Researcher: The target is a DUF4412 domain-containing protein from Bacteroides: MKKLLLLLAITFSLGVSAQEQEPASKSKTIAFLSKDGSLLKKEFYDIEGGKVNGVGFQNIIITDEKTKEKVGALRISTSYYSSALKNSETFIGTLDYDELDACIKSLEYMNDNIIRKIPETYTECEYSSRDGIRMNVFWSSKRKWAFMIQTKSYTNRSTQYLDITSLPVVIINLKNAQVQLKETLAIQPK

The starting nanobody, numbered sequentially along its chain, is: QVQLVESGGGLVQAGGSLKVSCAASGRTFSDDYVAWFRQAPGKEREFVSGISFAGNPLYADSVKGRFTISRDNTKNTVSLQMDSLKPEDTAVYYCAANDNGLLITRNPDSFDYWGQGTQVTVSS

Co-folded model of the target and the binder:
């Protein structure tokens, strides 16, 4: 029994380590980027107000120069500073264009409903994207609502904790990103 | 319950013209990327043409200059005008849609919705 539990713990640790390796993204944009031998042009577009307390929002248009295939998407970035290494690490999550409407509606529901009540028990509400971006509101130990954005699943260093007043600002940024992506791609050279 | 339905296929003489159309029900095309693929017997399905939500077309080299893709958002349709048809254009033509309208792709695996296909036959 104890030796079997140790064997299971070892195999689970090895399996957990293998499972902690990043699974393949379900993002349509990441799938576009995964083609071998592609020659990709990446064009980056700033969004008005596109930095919110250490979270960056930036649109990208990616063109395969050989096939002229294209994709437009939103990049969300978070950074982690390691005082031990005296450097920063940046994490990027990609939000597909067709996810923006559902993401916006989810955050609006959080802002208009979830955070307007004092919950009876610990409560959190989460939006998750195909690329593993997570956006949560949660009832903090300080007895108030808090907000967080994690850009890379399974990577706590990619998490940025935000004041709850950032939630409506992020909603505006997502709406601005949605409009800018549509307008930018509509005028792209053929 | 999204359905794409192709129409307008048929038999035509080489050098002739044909127009195929794709109508959607259960969703609107207005924000979609819509494409035509074709498959001849014994061959893999290949990209023919696609059109962005903004009306910007993409064409396979083999049809460029002969085929014209267009969209009509009021009728919720996408059409492919095929001129100067050749026997090698003979295939089943499939309509496909991707609800990510900003993913302009030739890759059939990127499309979420497919029609049943319409046969186009070009005789010598």

Modeller: All structures and effects here come from a structure prediction model, and real binding may differ.

Researcher: The binder's L102, in CDR3, lies against target Y97, L181 and L185 and shares a backbone hydrogen bond with G72. Quick check on L to M at position 102: predicted gain, loss, or wash?

Modeller: A predicted gain. Methionine keeps those contacts and also nestles against target G72. Its flexible, unbranched chain probably fits this hydrophobic patch more closely. This mutant becomes the baseline.

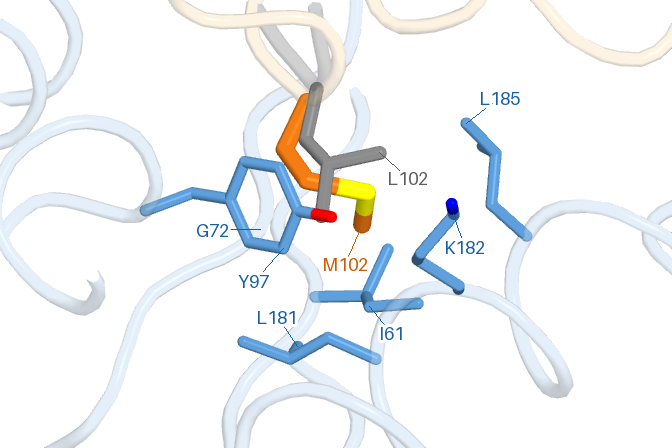
L to M at position 102, with the old side chain gray, the new one orange, and target residues including G72, Y97, L181 and L185 blue. Throughout, dashed lines are the polar contacts of just the one model drawn; a bond that most other predictions lack is treated as absent in the text.

Researcher: Binder G55, in CDR2, only grazes target K190. Should I expect G to W at position 55 to leave binding intact, or change it?

Modeller: Change it, much for the better, the model predicts. Tryptophan rests on target I61, K70, V71 and A186, hydrogen bonds to the L185 backbone, and pairs its own backbone with that of A186. Binder F53 gains contact with target Y97 and A186, while binder F53, M102 and I104 lose their packing against target L185. The large ring likely covers surface that glycine leaves bare. The baseline now carries W55 and M102.

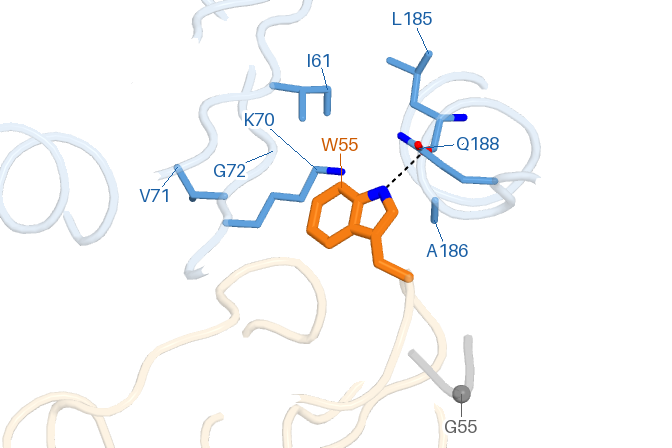
G to W at position 55 near target I61, K70, V71, L185 and A186, with the old binder overlaid on the new pose.

Researcher: Next door, binder A54 sits against target A186. In your view, does A to V at position 54 push predicted affinity up or down?

Modeller: Down, by a lot. Valine merely brushes target K182. Binder F53 loses target A186, and binder W55 loses target V71 and its hydrogen bond to L185. The branched side chain may be too bulky to let its neighbours settle.

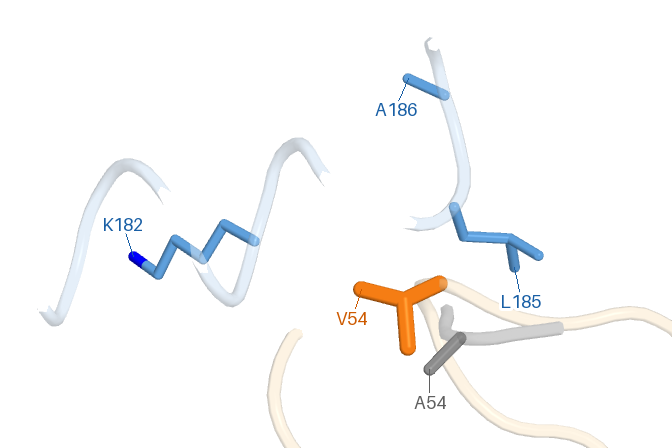
A to V at position 54, with target K182, L185 and A186.

Researcher: Binder M102 now touches target G72, Y97, L181 and A186. Is binding preserved with M to Q at position 102?

Modeller: No, it's predicted to fall sharply, and the model cannot place the binder reliably. Glutamine is similar in length but polar, so this patch seems to need a nonpolar residue such as methionine or leucine.

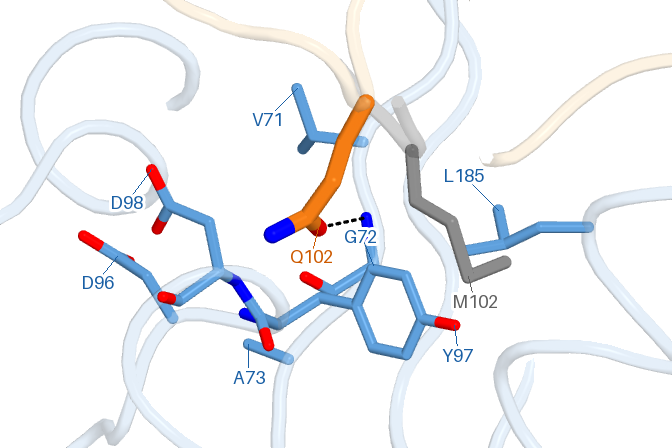
M to Q at position 102, with target residues including G72, Y97 and L185.

Researcher: Binder L103 leans on target K28 and V71. What about L to A at position 103: gain, loss, or wash?

Modeller: A large predicted loss, with no dependable arrangement of the complex. Alanine is probably too short to reach the valine and the hydrocarbon stem of the lysine.

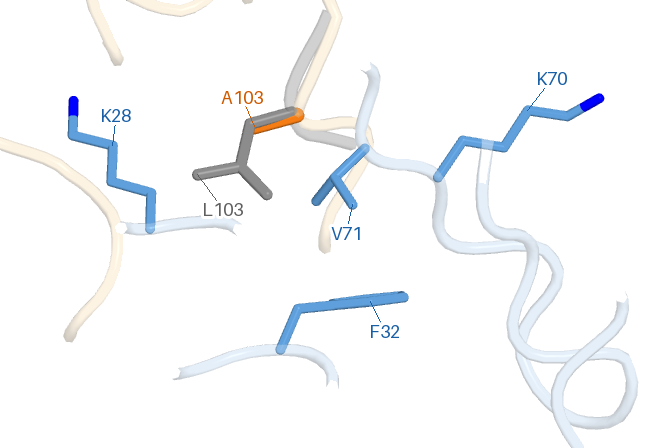
L to A at position 103, with target K28, F32, K70 and V71.

Researcher: Back to binder A54, against target A186. Should I expect A to Y at position 54 to leave binding intact, or change it?

Modeller: Expect a change, much for the worse. The binding geometry is uncertain, so I can't name new contacts. Taken with valine, this suggests there is little room here.

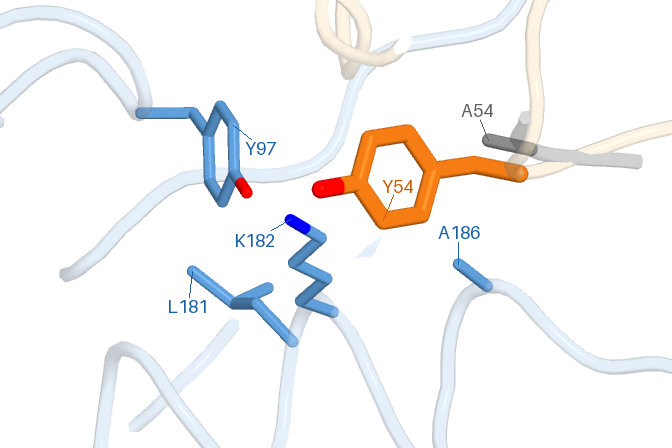
A to Y at position 54, overlaid on the baseline pose, with target Y97, L181, K182 and A186.

Researcher: Binder L58, in CDR2, rests against target K68. Would you say L to F at position 58 moves affinity up or down?

Modeller: Far down in the prediction, and no convincing pose emerges. Phenylalanine is still hydrophobic, so shape may be the trouble: a rigid ring might not lie along the lysine as leucine does.

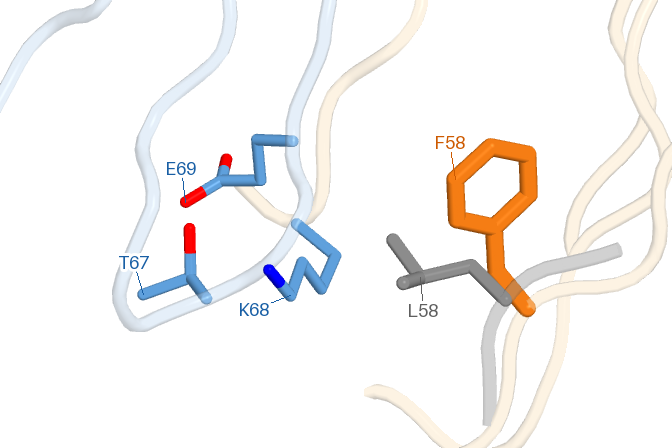
L to F at position 58, overlaid on the baseline pose, with target T67, K68 and E69.

Researcher: Take that same leucine on target K68. Is binding preserved with L to K at position 58?

Modeller: No, predicted binding is greatly reduced, and the binder's placement is again unclear. Lysine would put a positive charge beside target K68, plausibly swapping a nonpolar contact for repulsion.

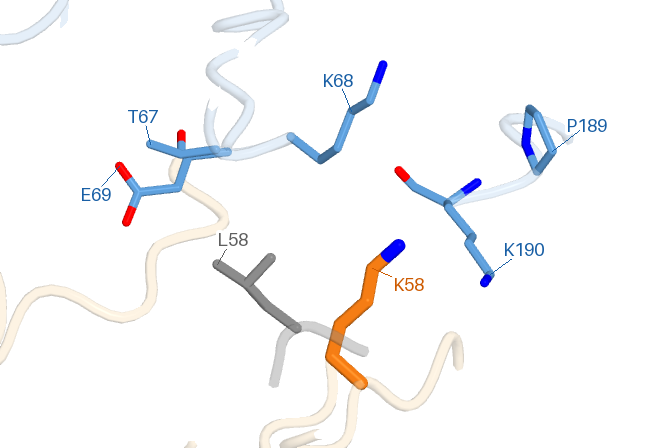
L to K at position 58, with target residues including K68, E69 and K190.

Researcher: Binder D31, in CDR1, forms a salt bridge with target K182. Quick check on D to S at position 31: gain, loss, or wash?

Modeller: A heavy predicted loss, without a trustworthy structure to inspect. Neutral serine cannot form a salt bridge, which suggests that this charge pair helps anchor the binder.

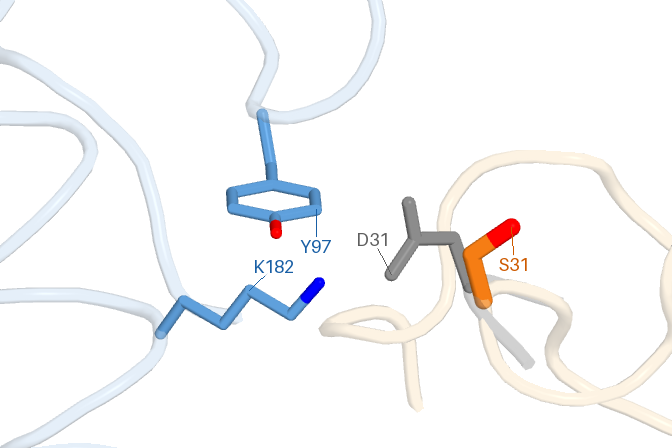
D to S at position 31, overlaid on the baseline pose, with target Y97 and K182.

Researcher: Given binder A54's contact with target A186, should I expect A to E at position 54 to leave binding intact, or change it?

Modeller: Change it, with a steep predicted decline. Glutamate finds no lasting partner, and binder W55 comes away from target I61 and V71. Valine, tyrosine and glutamate differ chemically but are all larger than alanine, so size is the likeliest shared problem.

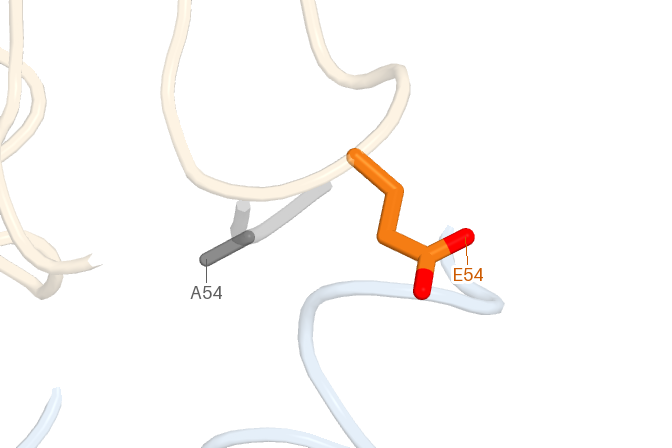
A to E at position 54, with the old binder overlaid on the new pose and no target residue near enough to draw.

Researcher: Binder N107, in CDR3, makes only glancing contact with target E69. Do you think N to V at position 107 pushes affinity up or down?

Modeller: Neither direction, it seems from the prediction. Valine also just skims target E69, so this side chain probably contributes little. The baseline keeps asparagine.

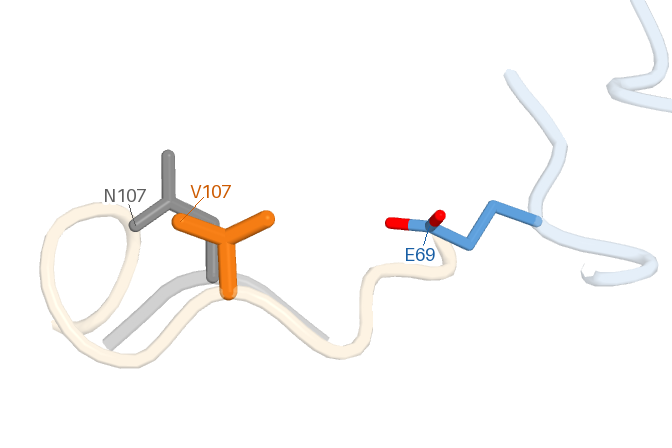
N to V at position 107, with target E69.

Researcher: Binder I104 lies along target K70, and their backbones share a hydrogen bond. Is binding preserved with I to D at position 104?

Modeller: No, it's predicted to be far weaker, and the model settles on no clear complex. Aspartate might look like a partner for lysine, but the existing contact involves packing and backbone pairing. A short, charged side chain probably supports that poorly and is costly to strip of water.

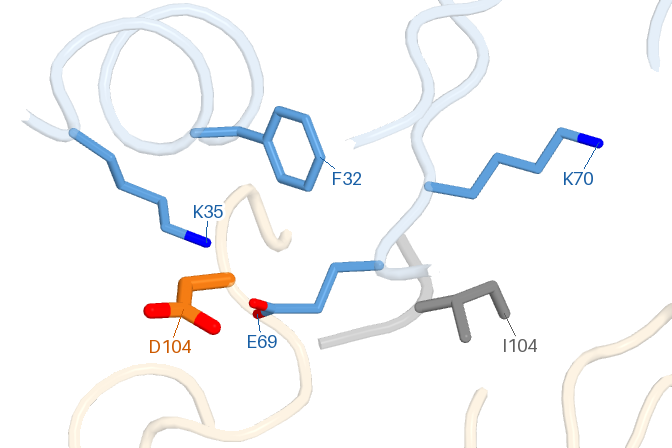
I to D at position 104, overlaid on the baseline pose, with target F32, K35, E69 and K70.

Researcher: Binder N98, in CDR3, hydrogen bonds to target K28. For N to P at position 98: gain, loss, or wash?

Modeller: A large predicted loss. Proline holds no consistent contact, and the binder shifts. Its F53 trades target A186 for L185, its N100 meets target K28, and its S110 hydrogen bonds to target E69, but its W55 leaves target I61 and K70. The missing hydrogen bond and proline's constraint on the backbone could both contribute.

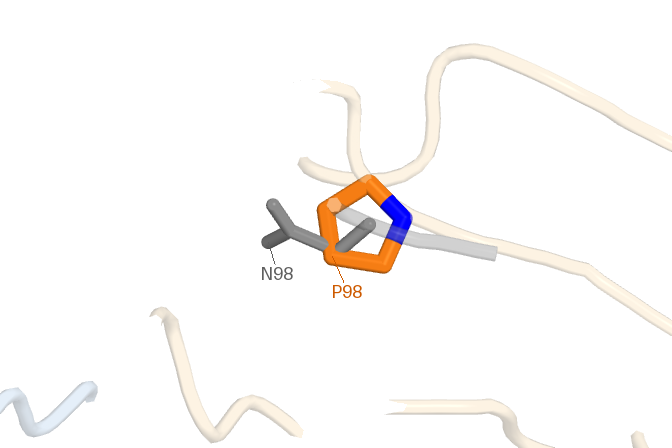
N to P at position 98, with the old binder overlaid on the new pose and no target residue within drawing range.

Researcher: Binder R106 touches target T67 and E69, hydrogen bonding to the T67 backbone and, through its own backbone, to E69. Should I expect R to E at position 106 to leave binding intact, or change it?

Modeller: Change it, much for the worse as modelled. Glutamate keeps the contacts with target E69 but loses T67. Binder F53, M102 and I104 return to target L185, while F53 loses target A186 and binder W55 loses target I61 and K70. Glutamate lacks arginine's reach and side-chain hydrogen bond donors, and it may also repel target E69.

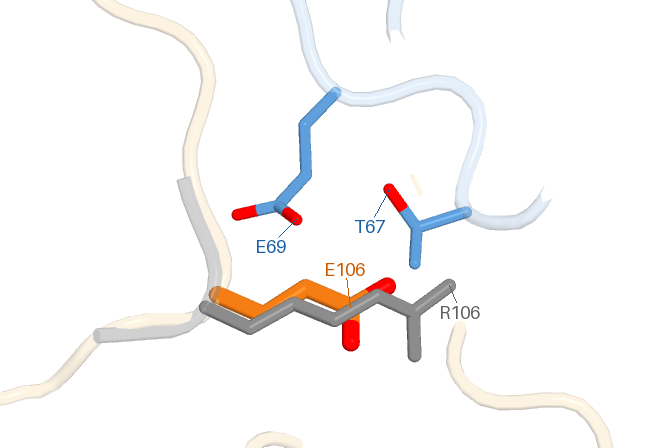
R to E at position 106, with target T67 and E69.

Researcher: Returning to binder L58 against target K68, does L to Y at position 58 send affinity up or down?

Modeller: Sharply down, by prediction, with no reliable pose. Like phenylalanine and lysine, tyrosine seems a poor substitute for leucine's compact, nonpolar shape, though there are no contacts to confirm that reason.

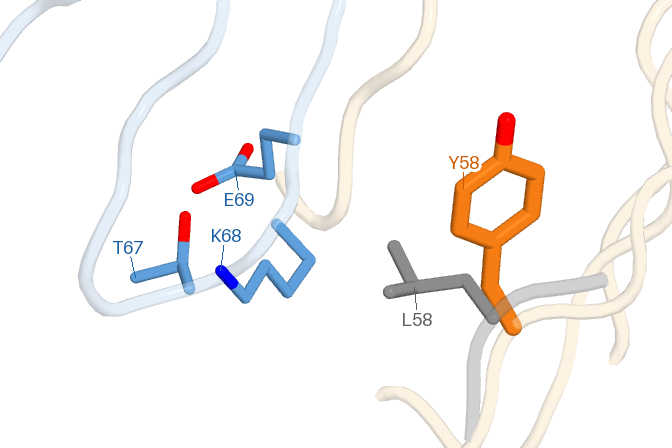
L to Y at position 58, overlaid on the baseline pose, with target T67, K68 and E69.

Researcher: Which design comes out best overall?

Modeller: The one combining L to M at position 102 with G to W at position 55, predicted to bind far better than the start: QVQLVESGGGLVQAGGSLKVSCAASGRTFSDDYVAWFRQAPGKEREFVSGISFAWNPLYADSVKGRFTISRDNTKNTVSLQMDSLKPEDTAVYYCAANDNGMLITRNPDSFDYWGQGTQVTVSS

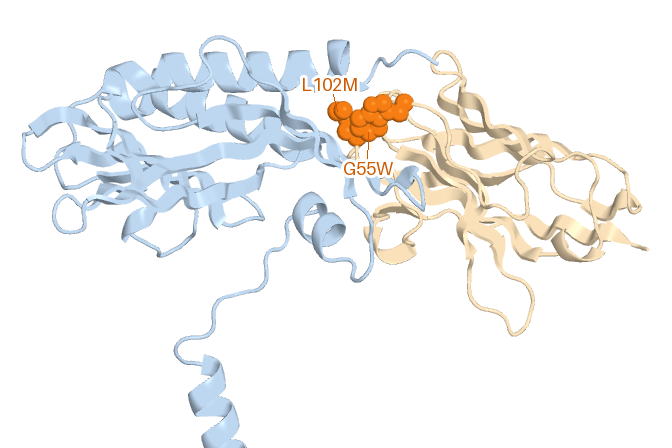
The final complex, with the target pale blue, the binder pale orange, and the binder's W55 and M102 side chains as orange spheres.

Researcher: So what does this target want from a binder?

Modeller: The predictions favor a CDR3 that pairs its backbone with target K70 and G72 and presents nonpolar side chains: methionine at 102 against target Y97 and L181, leucine at 103 and isoleucine at 104. In CDR2, they favor tryptophan at 55 spanning target I61, K70, V71 and A186, a small alanine at 54, and leucine at 58 against target K68. Binder F53 adds aromatic packing, though no mutation tests it.

Among polar contacts, they favor keeping binder D31 with target K182, binder N98 with target K28, and binder R106 with target T67 and E69. Binder position 107 accepts valine without benefit. They disfavor larger residues at 54, aromatic rings or lysine at 58, a polar amide at 102, truncation at 103, acidic residues at 104 or 106, proline at 98, and removing the negative charge at 31.